# Mutating a minibinder against an elongation factor G-like domain

The target is an elongation factor G-like domain-containing protein from Pseudomonadota.

Target sequence: MLLFSFFPSPIDVPAVEGLERGDAPAKREASDGEKFSALAFKLMTDPFVGQLTFLRVYSGVLKSGDSVLNPTRGKKERVGRILQMHANNREEISELMAGDIAAAVGLKDVPQRGNFCDSDAEIVLKK

Starting minibinder: DAGLIKRDLQAIIAIAKSLARDHLERNPSLAEILRDFLREMDAVERRVDAIPADELSDEFFDELEDIQEDFAERVERREAAERARQ

Predicted complex (target, then binder):
């Protein structure tokens, strides 16, 4: 019955690991209150909608319209619409939570496995 | 994690198919191209669904990319030809 006797950490999603400035080891908990971190795991170009970037959020929250940092390129990009399937319906969502995936519209200079984070909390994710 | 590969592939396919169905409804002149794309995505989806999560290869991501690139090129070529006639 009890998986973790006590809140606050998620039971089934471990913290993501990475490197901060100066190659210092760092972690981000899989929670909405943590600093944002995500990876792009696939890029797809739709002829009508444009570039779709499939993101997995590891920590924090991604909001439609947010400015996010690619720490390896030192560039900020603005996230447009966020698309997610709910059953058989495609929905535009305003927020993407830790542990979730969705397609983001509007990111332009995204490499495969591109890393995104908050600009005031840089982290280069290991995966 | 093998479970993440399967979830990721399924999410990509579902979004791509949903968009293509909307495009087909709104662009009957592209129906052949869109139906071909949907057929290919359906075929990949069936193969992905049939493979246990711990046996899935990330090579499916490359296959999806190839299908999407061919689709995008066919649409662009058709639209460029149409513009040239007008």
């Amino acid at each position: 019955m009890l998986l973790f006797s006590f809140f606050p950490s998620p039971i089934d999603v471990p913290a993501v690991e990475g490197l901060e400035r100066g190659d210092a080891p760092a972690k981000r908990e899989a929670s909405d209150g943590e600093k944002f971190s995500a990876l792009a795991f696939k890029l797809m170009t739709d002829p009508f909608v444009g570039q779709l970037t499939f993101l997995r959020v590891y920590s924090g929250v991604l909001k439609s319209g947010d400015s996010v940092l690619n720490p390896t390129r030192g560039k900020k990009e603005r996230v447009g619409r966020i698309l997610q399937m709910h059953a058989n319906n495609r929905e535009e969502i305003s927020e993407l939570m830790a542990g979730d995936i969705a397609a983001a519209v509007g990111l332009k200079d995204v490499p495969q496995r591109g890393n995104f984070c908050d600009s005031d909390a840089e982290i280069v994710l290991k995966k | 994690d093998a479970g993440l590969i399967k979830r990721d592939l399924q999410a990509i396919i579902a979004i791509a198919k949903s968009l293509a169905r909307d495009h087909l409804e709104r662009n009957p002149s592209l129906a052949e191209i869109l139906r071909d794309f949907l057929r290919e995505m359906d075929a990949v989806e069936r193969r992905v669904d049939a493979i246990p999560a711990d046996e899935l290869s990330d090579e499916f991501f490359d296959e999806l990319e190839d299908i999407q690139e061919d689709f995008a090129e066919r649409v662009e070529r058709r639209e460029a030809a149409e513009r040239a006639r007008q």

All structures and outcomes here are computed predictions about the binding interface, and none has been measured.

## 1. What does tryptophan's smaller cousin, tyrosine, do in place of the binder's His23?

Result: Predicted binding is greatly reduced. His23, on the binder's first helix, hydrogen-bonds to the target's Asp46 and rests against Asp46 and Phe48. With tyrosine, no reliable complex is predicted. The larger ring may not fit beside this target loop. The starting design remains the running best.

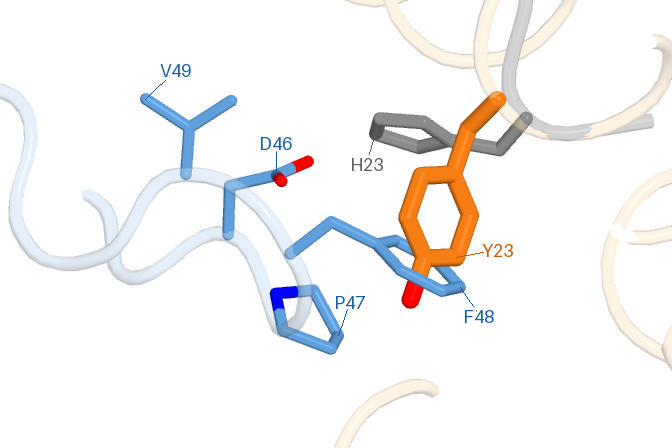
Tyrosine (orange) in place of His23 (gray), overlaid on the earlier pose near the target's Asp46, Pro47, Phe48 and Val49 (blue). Throughout, dashed lines are the polar contacts of just the one model drawn; the discussion ignores those that don't recur across predictions.

## 2. How does arginine fare in place of the binder's Glu79?

Result: The mutation reduces predicted binding. Glu79, on the third helix, has no consistent contact with the target. Arginine reaches the backbone of the target's Pro47 with a hydrogen bond, and the binder's Ala14 gains contact with the target's Met85. These gains do not explain the decline, and the mutation is dropped.

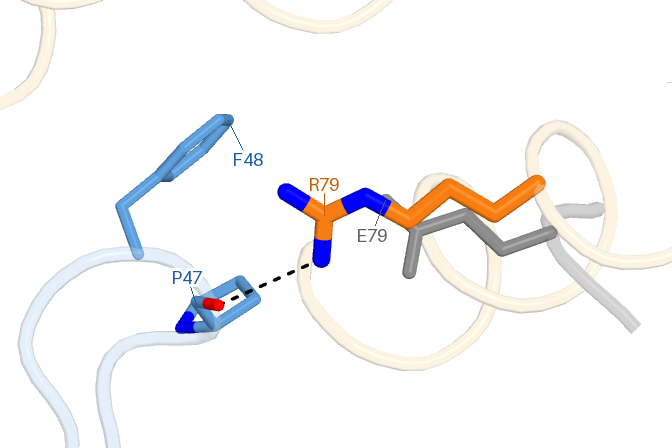
Arginine in place of Glu79, with the target's Pro47 and Phe48.

## 3. What happens with arginine in place of the binder's Glu65?

Result: Predicted binding is sharply reduced. Glu65, on the third helix, lies against the target's Lys42 and forms a salt bridge with it. The mutant has no dependable docked position, probably because the mutation turns an attraction into repulsion between positive charges. Glu65 stays.

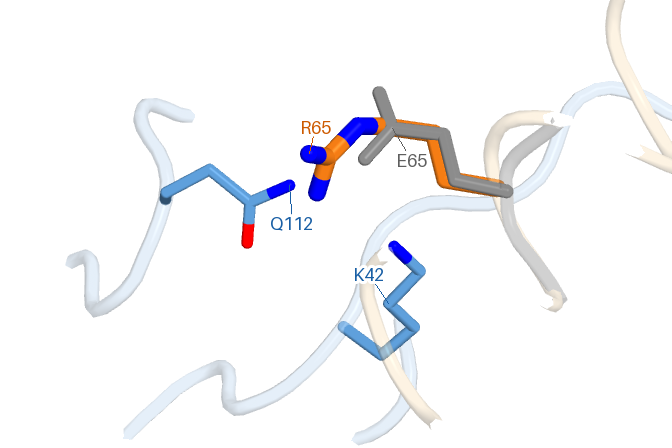
Arginine in place of Glu65, overlaid on the earlier pose near the target's Lys42 and Gln112.

## 4. And arginine in place of the binder's Asp8?

Result: This greatly reduces predicted binding. Asp8, on the first helix, touches the target's Phe41 and makes a salt bridge with its Arg56. The mutant cannot be placed on the target with confidence. Setting one arginine opposite another is a likely cause, and the mutation is discarded.

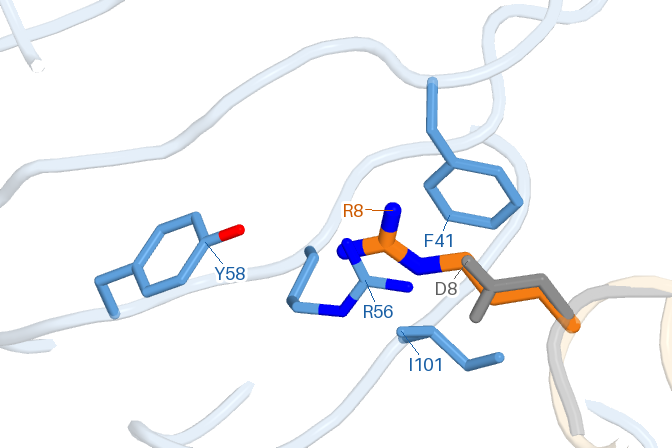
Arginine in place of Asp8, overlaid on the earlier pose near the target's Phe41, Arg56, Tyr58 and Ile101.

## 5. What is the effect of leucine in place of the binder's Phe71?

Result: Predicted binding is essentially unchanged. Both side chains sit against the target's Pro47 from the third helix, which suggests that this contact needs a hydrophobic group but not necessarily an aromatic ring. The running best keeps Phe71.

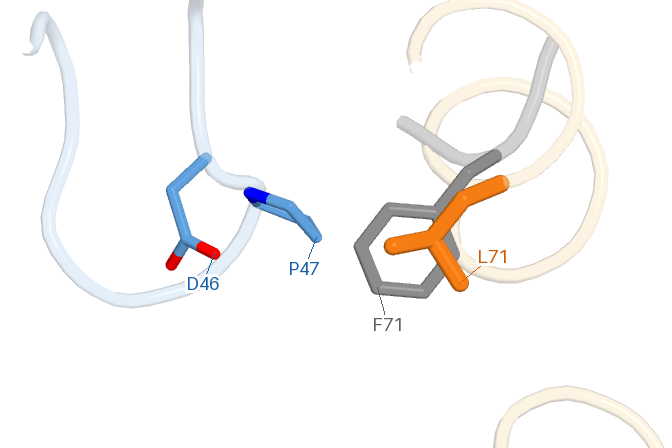
Leucine in place of Phe71, with the target's Asp46 and Pro47.

## 6. How does asparagine do in place of the binder's His23?

Result: Predicted binding is heavily reduced. Asparagine can donate a hydrogen bond, as histidine does to the target's Asp46, yet no convincing complex emerges. Since larger tyrosine fares just as poorly, histidine's size and shape may matter beside the target's Phe48. His23 stays.

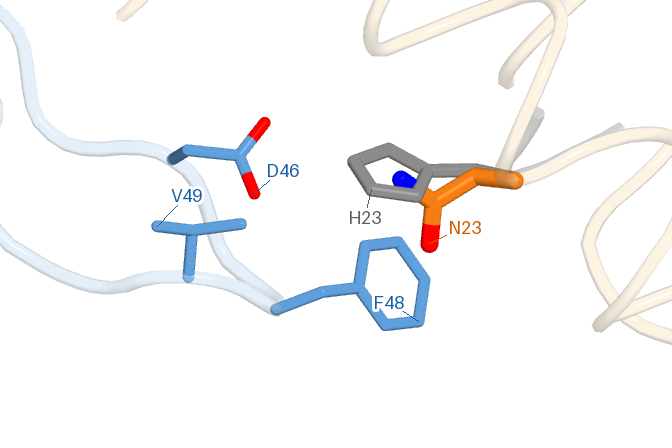
Asparagine in place of His23, overlaid on the earlier pose near the target's Asp46, Phe48 and Val49.

## 7. What about isoleucine in place of the binder's Asp8?

Result: The mutant shows greatly reduced predicted binding. Isoleucine cannot form aspartate's salt bridge with the target's Arg56, and the binder's placement becomes uncertain. Its branched, greasy side chain apparently offers too little in return, despite the target's Phe41 nearby. The running best stands.

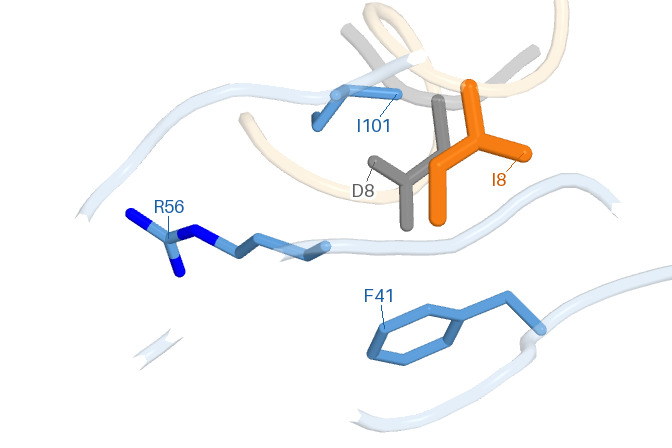
Isoleucine in place of Asp8, with the target's Phe41, Arg56 and Ile101.

## 8. What comes of aspartate in place of the binder's Glu79?

Result: Predicted binding is steeply reduced. The mutation keeps the charge and shortens a side chain with no stable hold on the target, yet it leaves no reliable complex. Contacts cannot explain this, though aspartate's weaker preference for helices might contribute. Glu79 is retained.

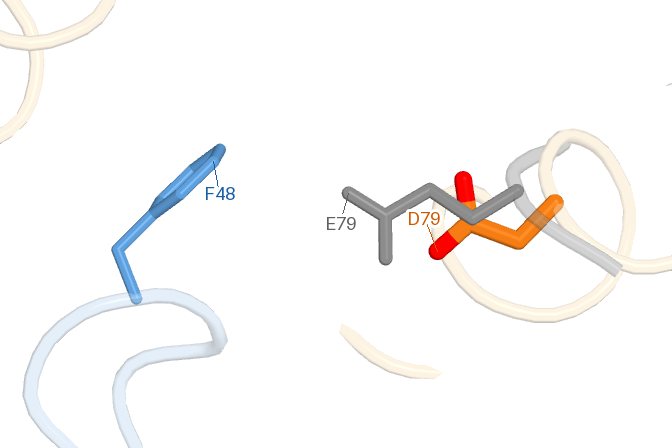
Aspartate in place of Glu79, overlaid on the earlier pose near the target's Phe48.

## 9. How does glutamine fare in place of the binder's Phe61?

Result: It reduces predicted binding by a wide margin. Phe61, on the third helix, hydrogen-bonds to the target's Lys42 through its backbone, which glutamine could also do. Even so, the mutant finds no dependable position. Perhaps the ring supports the binder's own fold. The mutation is left behind.

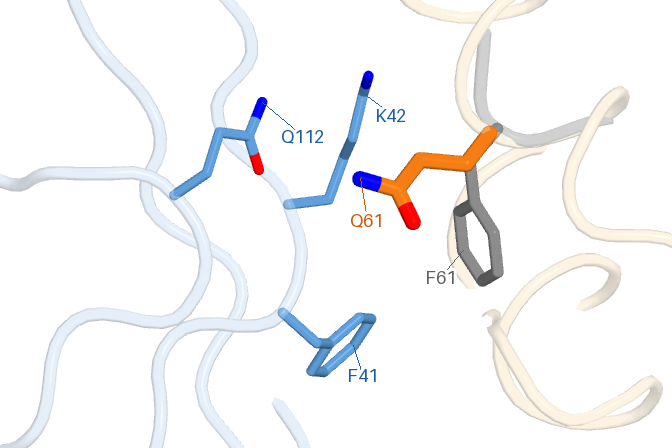
Glutamine in place of Phe61, overlaid on the earlier pose near the target's Phe41, Lys42 and Gln112.

## 10. What does histidine do in place of the binder's Gln68?

Result: Predicted binding is improved. Gln68, on the third helix, touches the target's Met44 and Thr45 and hydrogen-bonds to the Thr45 backbone. Histidine keeps only the Met44 contact, while the binder's Ala14 picks up the target's Met85. A flat ring may suit the methionine better, although the contacts alone do not settle this. This mutant becomes the running best.

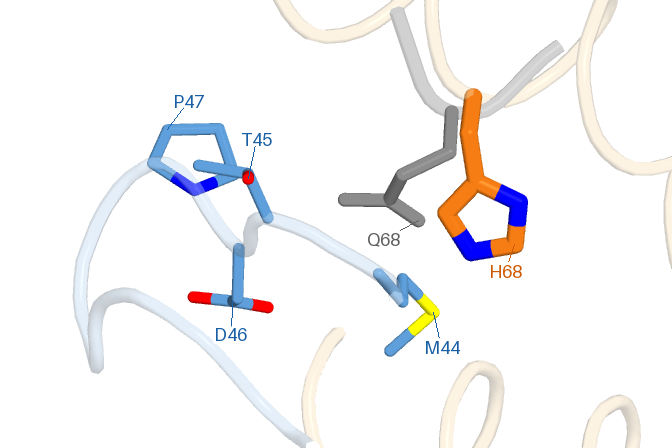
Histidine in place of Gln68, with the target's Met44, Thr45, Asp46 and Pro47.

## 11. What happens with valine in place of the binder's Ala16?

Result: The mutation improves predicted binding. Ala16, on the first helix, rests on the target's Met44, whereas valine only grazes Met44, Leu52 and Phe54.

The larger changes lie elsewhere. The binder's Ile15 trades the target's Leu83 and Gln84 for Ala103. The binder's Leu19 and Leu34 gain the target's Val49 and Phe48, respectively, while the binder's His23 loses its hydrogen bond to Asp46. A little extra bulk seems to reseat the binder with better hydrophobic packing. Val16 joins His68 in the running best.

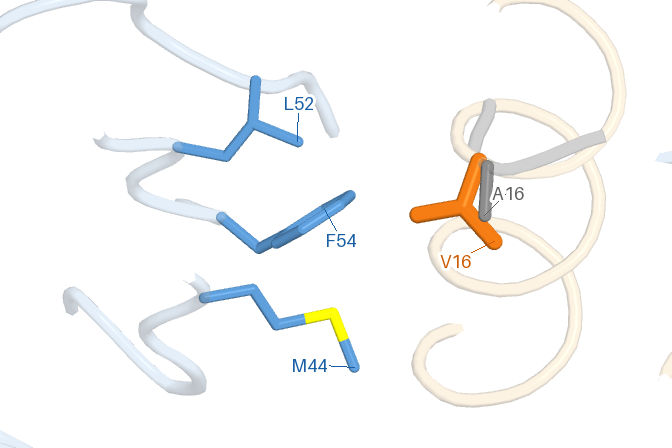
Valine in place of Ala16, with the target's Met44, Leu52 and Phe54.

## 12. And methionine in place of the binder's Val16?

Result: Predicted binding is greatly reduced. Methionine presses against the target's Met44 and Leu52, which valine merely brushes. However, a hydrogen bond that the running best makes between its His68 and the target's Asp46 disappears. The longer side chain may overfill the space and disturb its neighbors. Val16 stays.

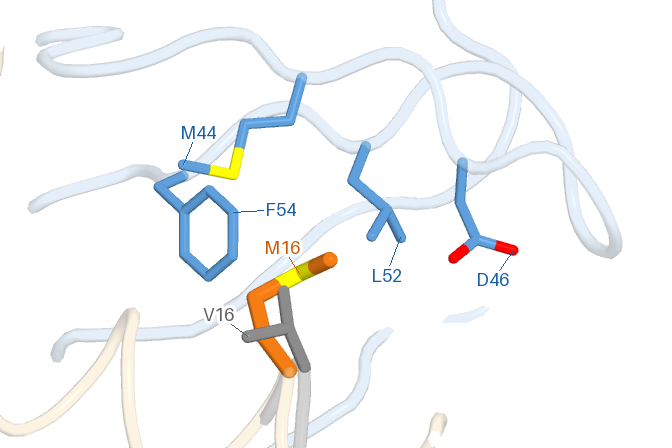
Methionine in place of Val16, with the target's Met44, Asp46, Leu52 and Phe54.

## 13. What is the effect of glutamate in place of the binder's Ser18?

Result: This mutant's predicted binding is reduced. Ser18, on the first helix, nestles against the target's Met85 and Arg90, hydrogen-bonding to Arg90 through both side chain and backbone. Glutamate makes no lasting contact, despite its complementary charge.

The binder's Ile15 shifts from the target's Met85 to Leu83 and Ala102, and the binder's Leu19 from Arg90 to Leu83. The hydrogen bond from the binder's His68 to Asp46 also goes. Serine's small size probably allows the close approach, and it is kept.

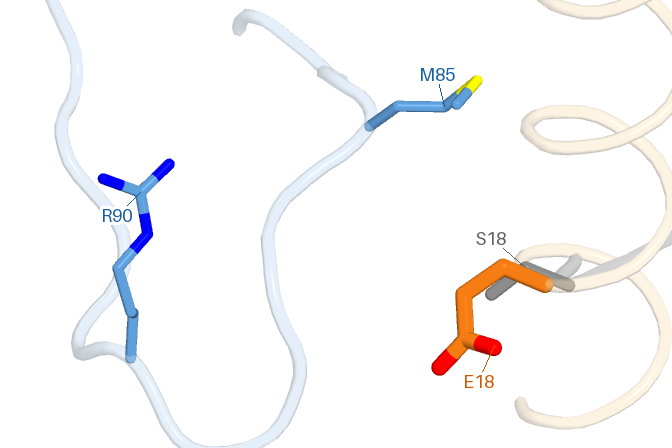
Glutamate in place of Ser18, with the target's Met85 and Arg90.

## 14. How does tyrosine fare in place of the binder's Asp8?

Result: Predicted binding is improved. Tyrosine gives up the salt bridge to the target's Arg56 but lies against Phe41, Arg56 and Ile101. An aromatic ring can pair favorably with both hydrophobic groups and arginine's flat, charged tip. That may be why it compensates where arginine and isoleucine do not, though those were tested in the starting design. Tyr8 enters the running best.

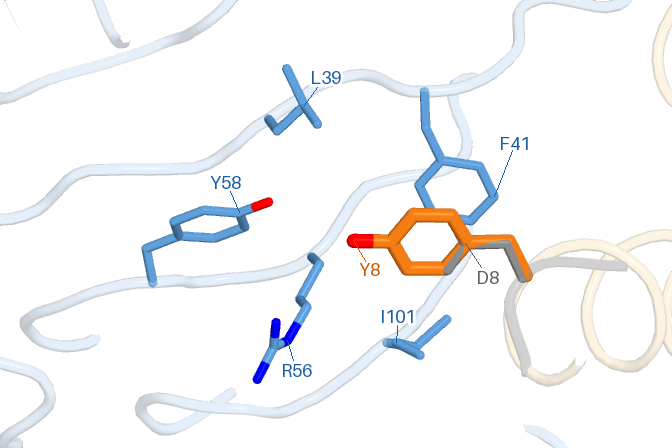
Tyrosine in place of Asp8, with the target's Leu39, Phe41, Arg56, Tyr58 and Ile101.

## 15. What comes of arginine in place of the binder's His68?

Result: The mutation sharply reduces predicted binding. His68 touches the target's Met44 and Asp46 and hydrogen-bonds to Asp46. Arginine keeps Met44 but bonds to the Thr45 backbone, as glutamine did, while the binder's His23 takes over Asp46.

Meanwhile, the binder's Leu19, Leu34 and Glu65 lose their packing against the target's Val49, Phe48 and Lys42, respectively. The long side chain seems to unsettle the wider fit, so His68 remains.

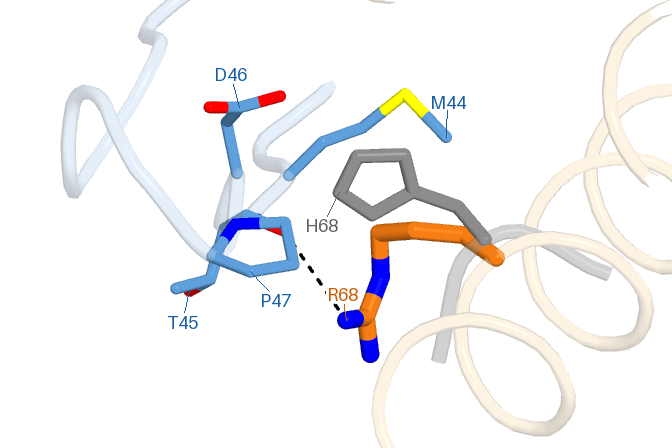
Arginine in place of His68, with the target's Met44, Thr45, Asp46 and Pro47.

## 16. What does leucine do in place of the binder's Ile15?

Result: Predicted binding stays about the same. From the first helix, Ile15 covers the target's Phe54, Met85 and Ala103. Leucine keeps Phe54 and Met85 and exchanges Ala103 for Leu52, Leu83 and Arg90. This largely hydrophobic patch appears to accept either shape, and the running best keeps Ile15.

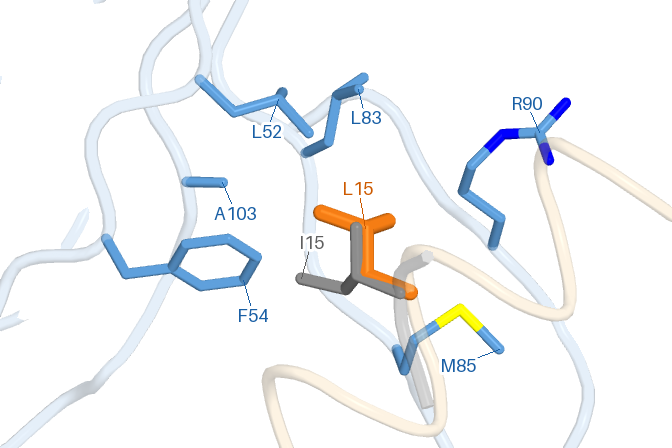
Leucine in place of Ile15, with the target's Leu52, Phe54, Leu83, Met85, Arg90 and Ala103.

## The overall best design

The best design carries tyrosine in place of Asp8, valine in place of Ala16 and histidine in place of Gln68. Its predicted binding is greatly improved over the start, and its interface is modelled with confidence.

Final sequence: DAGLIKRYLQAIIAIVKSLARDHLERNPSLAEILRDFLREMDAVERRVDAIPADELSDEFFDELEDIHEDFAERVERREAAERARQ

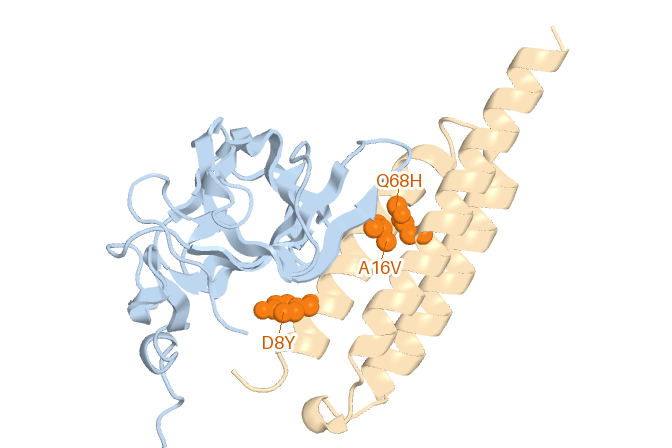
The final complex, with the target in pale blue, the binder in pale orange and the mutated side chains as orange spheres.

## What this target wants from a binder

Along the target's strands, the predictions favor hydrophobic side chains from the binder's first helix. Tyrosine at position 8 covers the target's Phe41, Arg56 and Ile101, and Ile12 sits beside it on Phe41, Lys42, Met44 and Phe54. Position 15 takes isoleucine or leucine, and position 16 does best with compact valine.

At the target's loop from Asp46 to Val49, the predictions favor histidine at binder positions 23 and 68, meeting Phe48 and Asp46 respectively. The binder's Leu19, Leu30, Leu34, Ala72 and Val75 add hydrophobic cover, as does phenylalanine or leucine at 71. The target's positive residues find polar partners: Lys42 pairs with the binder's Glu65, and Arg90 with its Ser18 and Asp22.

The predictions disfavor arginine at binder positions 8, 65 and 68, isoleucine at 8, and longer side chains at 16 and 18. They also favor leaving His23, Phe61 and Glu79 alone, even though the last two have no evident side-chain contact with the target.